# Tuning an antibody against a bacterial ferredoxin-type protein

The target is a bacterial 2Fe-2S ferredoxin-type domain-containing protein: MAEVTLTLDGKERVITVGSETILEAAIKAGVEAPFSCRSAICSTCMAKLEEGTVKMDMNHVLTDEELADGYIVTCQSHPTSDKVRINYDF

The starting antibody Fv is: VH: EVKLVESGGGLVKPGGSLKLSCAASGFDIRYYIISWVRQTADKRLEWVASIGFFGGTEYSGSVKGRFTISRDIARNILYLQMSSLRSEDTAMYYCARVKHASIAFDHWGQGTLVTVSS VL: DVVVTQTPLSLPVSLGDQASISCRSSEVIELINGVYYLEWYLQKPGQSPKLLIYKASRRFPGVPDRFSGSGSGTDFTLKISRVEAEDLGVYYCFDESPSTHKFGGGTKLEIK

Predicted starting complex, target first:
Amino acid sequence: MAEVTLTLDGKERVITVGSETILEAAIKAGVEAPFSCRSAICSTCMAKLEEGTVKMDMNHVLTDEELADGYIVTCQSHPTSDKVRINYDF
Amino acid sequence: EVKLVESGGGLVKPGGSLKLSCAASGFDIRYYIISWVRQTADKRLEWVASIGFFGGTEYSGSVKGRFTISRDIARNILYLQMSSLRSEDTAMYYCARVKHASIAFDHWGQGTLVTVSS
Amino acid sequence: DVVVTQTPLSLPVSLGDQASISCRSSEVIELINGVYYLEWYLQKPGQSPKLLIYKASRRFPGVPDRFSGSGSGTDFTLKISRVEAEDLGVYYCFDESPSTHKFGGGTKLEIK
């Protein structure tokens, strides 16, 4: 289980993430988080990784440059560190 | 400071073509959904097209097949290529940024006027 | 096609009045993870639209607390508790739902 701090709509919230994706855990915790892509424009679940590390189930959507800039796709992301901080308000 | 500046509007005959530009500053257009929204003389607003972070595009039914949204990431410019123009395409064209997570137009340019008239 | 209708088309008020503007969609607005992606914008004369409300009820930063949004399903409302001169202009609702992207027709808030 990992502790994920997320910023959304100017507020911080701490959630616990098990084996599910960060987005799935956020939705279960009642966070009004962005959802996975619902149209041809597929970027709504993206966040900036500020602390910790994640593994993405599938990473053919972000370039090496975008990953180096700290972007993750939370509908694909699982924490790999005990504490993670992400920011949806970029 | 986030800023959007549209240009390229003008008078064009029906069936003609025109290319609009939207110069962005204060943010990197790569990481945002950016849209064209138009306002006709009766003040109605209509969403026209959007382009997203991964380059995916979406168009209103009224313009699909005639308009192409694109961008130049290196220059931070959004474009709208308009073809087969009709009188009903006459409008003020705005470029608008979608704030991530909020999913709402948080910044708009001043607009550029397109007039389609014989 | 989805049609988004605003009423009234024109709303004459005195300063200090309460104002209420309705936005109605011909189809139920999609509820995504408990959220309606319904927005309200104000366009003052000679200006571009400015965001007031997003996610149906959240005020955008800097928007005065006299503005409130509410609603569900097909019917949404913007309320202004005490109209000020700076509030005059045309109000638009927008259904941001992925399959919709439609503005209401606008409501002009003007002095009696």

Everything said here about structures and binding comes from computed predictions, not measurements.

## The heavy-chain contact at F90

What happens with H:Y32Q and H:G56I? (H: and L: mark the antibody's heavy and light chains, each numbered sequentially; unprefixed residues are the target's.) H:Y32 rests against F90, while H:G56 has no stable partner.

Predicted affinity holds about level, so the starting design remains the template, the running best on which each trial builds. The glutamine hydrogen-bonds to the backbone of F90 and the isoleucine reaches I41, perhaps offsetting the lost ring.

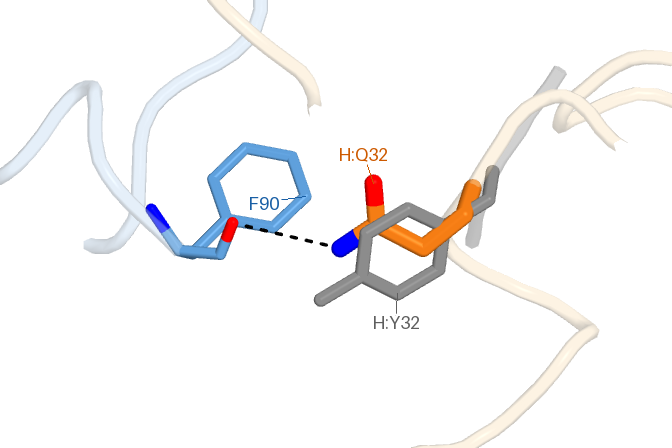
H:Y32Q beside F90, with the old side chain gray, the new one orange and the target blue. Dashes in these pictures mark polar contacts in a single prediction; some don't hold up in repeat predictions, and the text doesn't count them.

What about H:Y32K and H:G56N at the same positions, plus L:V35F, which replaces a valine touching E32?

Predicted affinity falls sharply. The antibody cannot be placed reliably, so no contacts reveal which mutation is responsible.

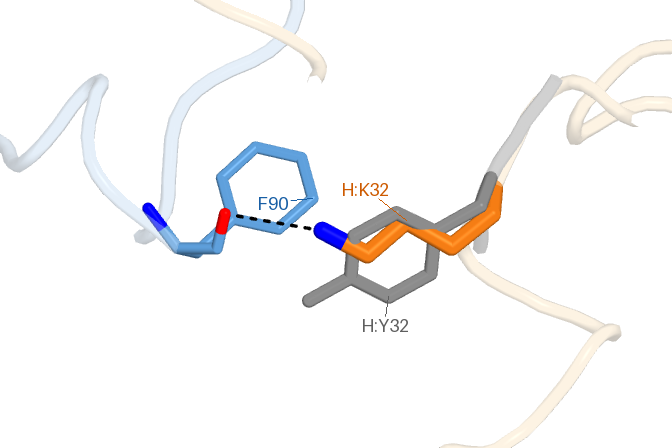
H:Y32K beside the target's F90.

## Hydrophobic patches and acidic neighbours

How do H:F54D, L:N33L and L:V35R fare? H:F54 covers C42, S43, V61 and L62, L:N33 meets I27 and F35, and L:V35 touches E32.

They are expected to hurt badly, and no dependable complex emerges. A charge beside hydrophobic V61 and L62 may be costly, though either light-chain mutation could matter as much.

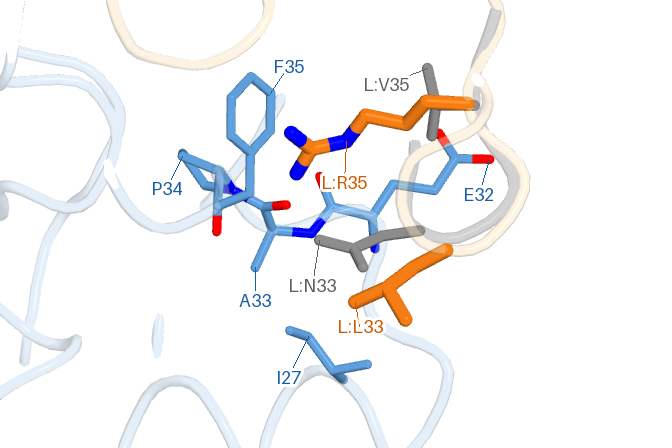
L:N33L and L:V35R overlaid on the template's pose, near I27, E32 and F35.

H:R30 forms a salt bridge with E65 and leans on E66, while L:Y54 touches and hydrogen-bonds to D9. What do H:R30L and L:Y54F do?

The pair is expected to reduce affinity greatly, leaving the binding arrangement uncertain. Both mutations remove polar groups that pair with target acids, a plausible cause.

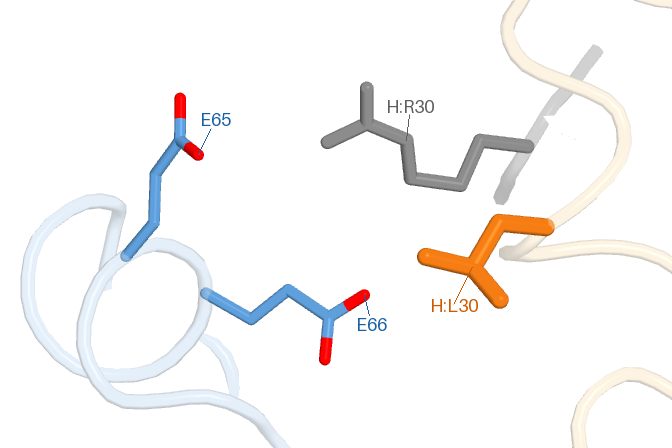
H:R30L near the target's E65 and E66.

And H:Y31L with L:R58K? The tyrosine lies against E66 and Y71 and hydrogen-bonds to D69, and the arginine forms salt bridges with D9 and E32.

Predicted affinity rises, and both mutations enter the template. H:L31 keeps E66 and Y71 and adds M46, while L:K58 retains the E32 bridge and touches D9. Elsewhere, H:H100 gains a hydrogen bond to the S43 backbone and H:R30 loses its E65 bridge. Leucine may suit the nonpolar M46 while lysine preserves the charge, but their effects cannot be separated.

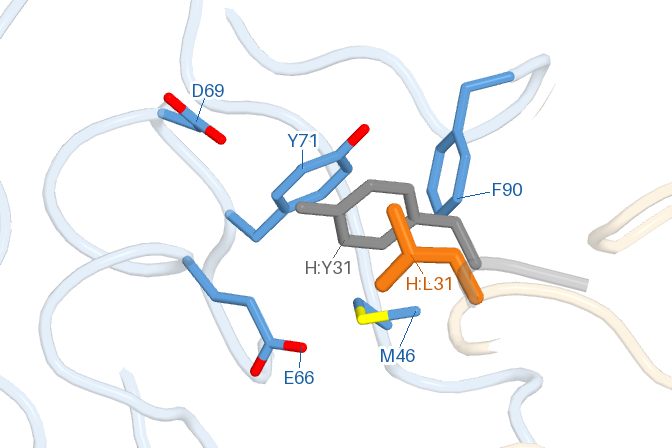
H:Y31L among the target's M46, E66, D69 and Y71.

H:E58 hydrogen-bonds to S39 and touches I41, and L:V35 still meets E32. What comes of H:E58R with L:V35A?

Predicted affinity falls steeply, with no trustworthy placement. Arginine reverses the charge and may disrupt the S39 bond, while alanine offers E32 less surface.

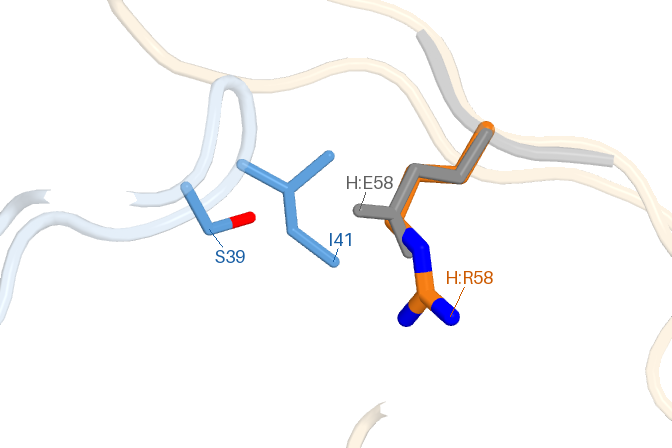
H:E58R superimposed on the template's pose, beside S39 and I41.

## The surface around S43 and M46

What if H:R30G, H:Y32F and H:F53Y come together? H:R30 now pairs with E66, H:Y32 touches F90, and H:F53 spans S43, M46, V61 and L62.

This trial is expected to hurt. H:G30 and H:F32 only graze their partners, and H:Y53 trades L62 for C42. New contacts elsewhere, including H:I103 against P34, apparently fail to make up for the lost salt bridge and looser packing.

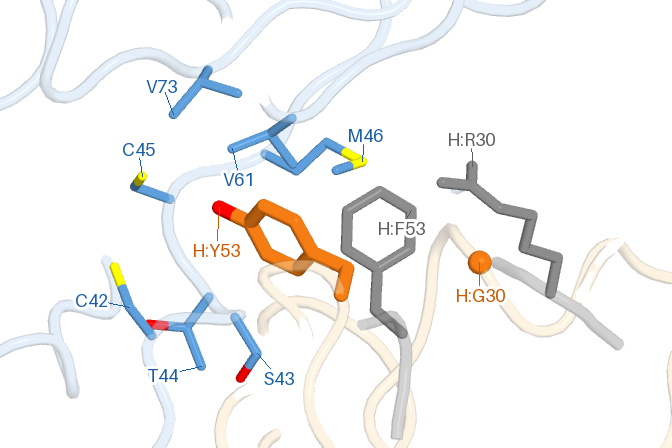
H:F53Y and H:R30G, with the target's C42, S43, M46 and V61.

Which way do H:F54L and H:H100R move things? H:F54 now touches V61, while H:H100 nestles among S43, T44, M46 and F90, hydrogen-bonding to the backbones of S43 and M46.

Predicted affinity falls. Leucine still reaches V61, but arginine keeps only F90. The compact histidine ring probably fits this site in a way a long, flexible side chain cannot.

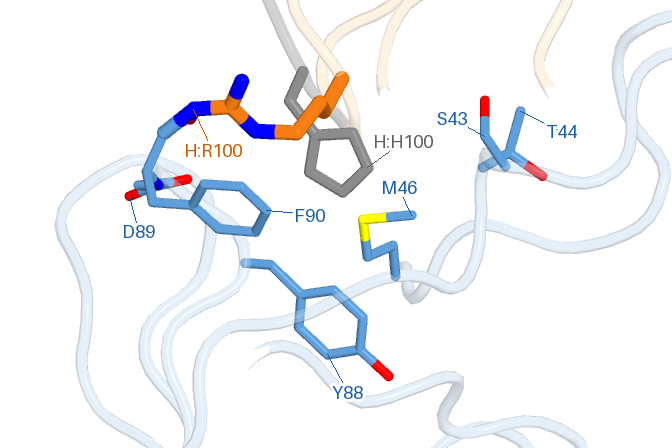
H:H100R with the target's S43, T44, M46 and F90.

H:F53 lies across S43, M46, V61 and L62, and H:A101 sits against Y88. What follows from H:F53L and H:A101N?

They are expected to reduce affinity. H:N101 keeps Y88 and adds a hydrogen bond to D89, but H:L53 loses L62, and H:H100 exchanges its S43 backbone bond for one with Y88. The new bonds may not repay the disturbed fit.

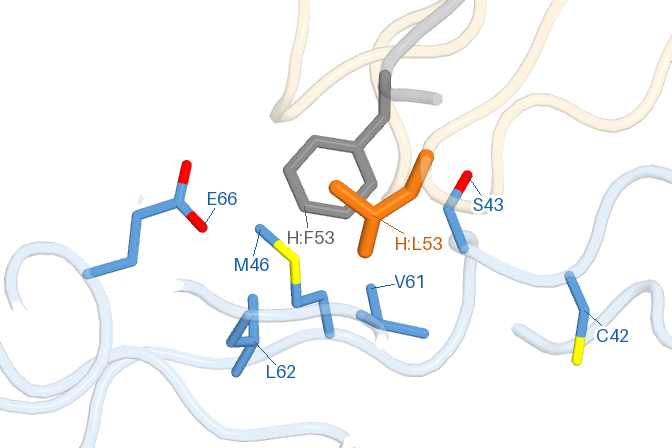
H:F53L near the target's S43, M46, V61 and L62.

How does the template take H:L31F and H:H100V? The leucine contacts M46, E66 and Y71, and the histidine holds S43, T44, M46 and F90.

A large fall in predicted affinity follows, and the complex is too uncertain to inspect. Valine cannot make histidine's side-chain hydrogen bonds, and phenylalanine might crowd M46.

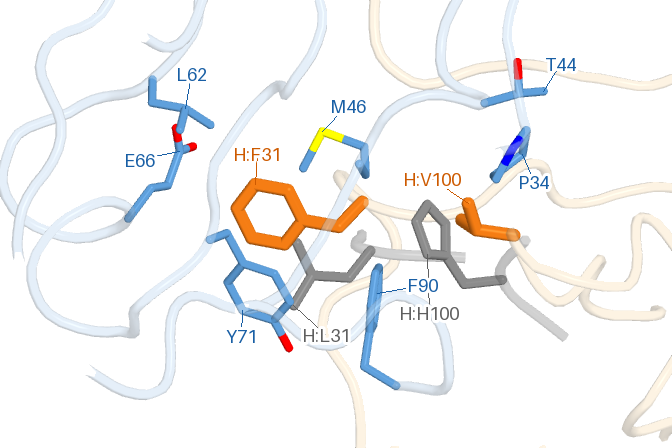
H:H100V and H:L31F among T44, M46, E66, Y71 and F90.

What if that histidine changes through H:H100K instead, alongside H:K99F, at a lysine that just brushes D89 and F90?

This is also expected to hurt severely, with no credible binding geometry. Every histidine replacement accompanies a loss, suggesting the ring matters, although none is tested alone.

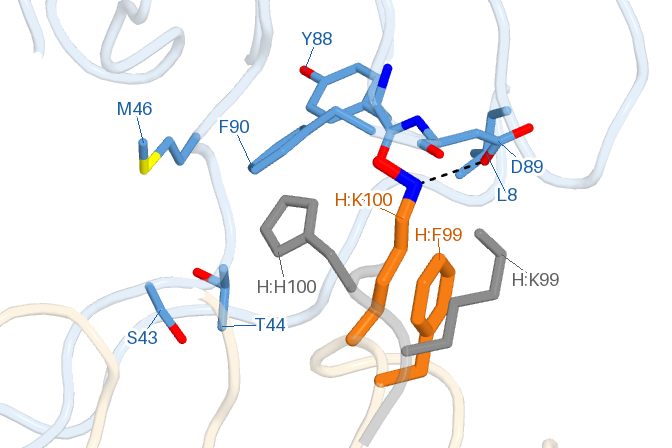
H:H100K and H:K99F near T44, M46, D89 and F90.

## The contacts at I41 and D9

H:S50 touches I41, and L:K55 lies against D9 in a salt bridge. What is the effect of H:S50D with L:K55M?

Predicted affinity falls far below the template's, and no reliable structure results. Removing a charged partner from D9 and putting an acid beside hydrophobic I41 could both contribute.

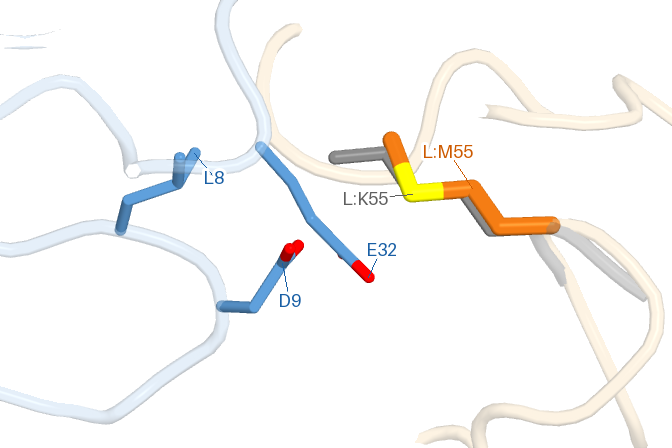
L:K55M laid onto the template's pose, near L8, D9 and E32.

## The heavy-chain loops around I41 to T44

Where do H:D28N, H:F53V and H:I103F lead? H:D28 has no lasting contact, H:F53 covers S43, M46, V61 and L62, and H:I103 touches T44.

Together they are expected to enhance affinity, and all join the template. H:F103 reaches P34 as well as T44, H:V53 keeps only S43, and H:N28 stays uninvolved. H:F54 picks up S43 and M46, though H:H100 loses its S43 bond and L:I32 leaves F35. The added ring against P34 and the neighbouring repacking may outweigh those losses.

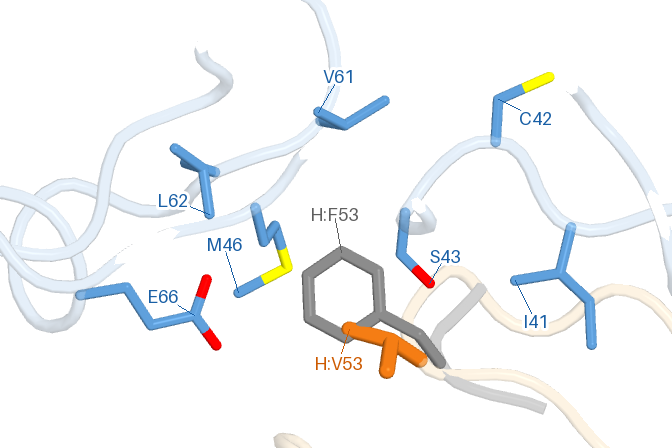
H:F53V beside the target's S43, M46, V61 and L62.

What about H:Y32T and H:I33F, where the tyrosine rests on F90 and the isoleucine has no consistent partner?

Predicted affinity falls. Neither new residue engages the target steadily. Losing F90 is a likely cause, since the tolerated glutamine at H:32 keeps a link to it.

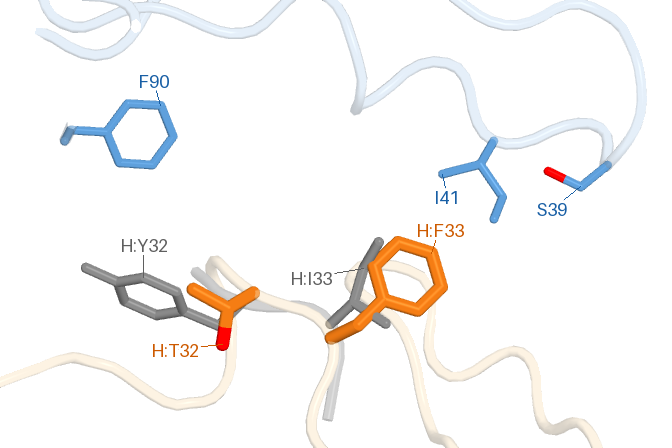
H:I33F and H:Y32T, with the target's S39, I41 and F90.

H:F54 now spreads over C42, S43, M46, V61 and L62, while L:G34 skims E32. How do H:F54A and L:G34N turn out?

They are expected to help, and the template takes both. Yet H:A54 only brushes I41, L:N34 hardly meets E32, and H:H100 loses a hydrogen bond to the T44 backbone. The contacts do not explain this gain.

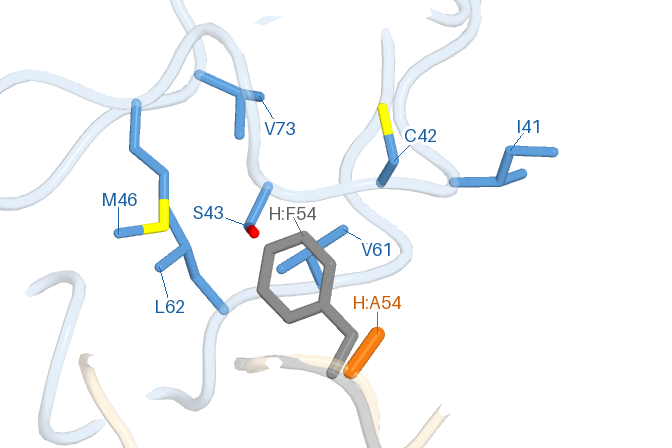
H:F54A near the target's I41, S43, M46, V61 and L62.

## What this target wants

The best design overall carries H:D28N, H:Y31L, H:F53V, H:F54A, H:I103F, L:G34N and L:R58K, with predicted affinity far above the start: VH: EVKLVESGGGLVKPGGSLKLSCAASGFNIRLYIISWVRQTADKRLEWVASIGVAGGTEYSGSVKGRFTISRDIARNILYLQMSSLRSEDTAMYYCARVKHASFAFDHWGQGTLVTVSS VL: DVVVTQTPLSLPVSLGDQASISCRSSEVIELINNVYYLEWYLQKPGQSPKLLIYKASKRFPGVPDRFSGSGSGTDFTLKISRVEAEDLGVYYCFDESPSTHKFGGGTKLEIK

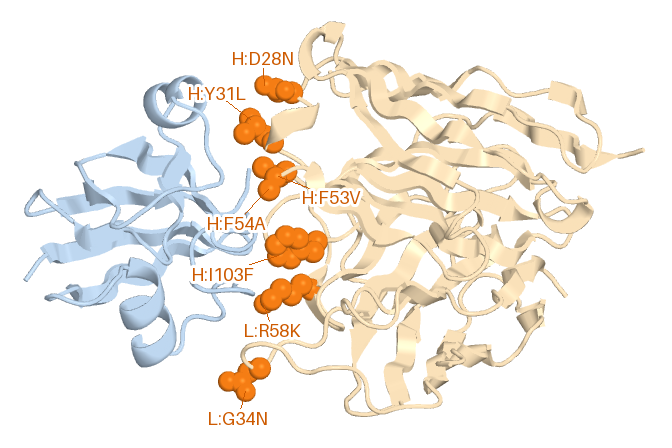
The final complex, with the target pale blue, the antibody pale orange and the mutated side chains as orange spheres.

The predictions favor a histidine at H:100, set against T44, M46 and F90 and hydrogen-bonded to the target's backbone. Around it they favor nonpolar packing: leucine at H:31 by Y71, alanine at H:101 by Y88, and phenylalanine at H:103 by P34. H:32 appears to need a hold on F90, through tyrosine's ring or glutamine's hydrogen bond.

The target's acids seem to want positive or hydrogen-bonding partners, with H:R30 facing E66 and L:Y54, L:K55 and L:K58 around D9. Large rings are dispensable at H:53 and H:54, where valine and alanine serve, though leucine at either appears in a losing trial.

The predictions argue against replacing H:H100, stripping the acids of their partners, or introducing new charged residues near I41 and V61. Because every trial combines mutations, each of these preferences remains an inference.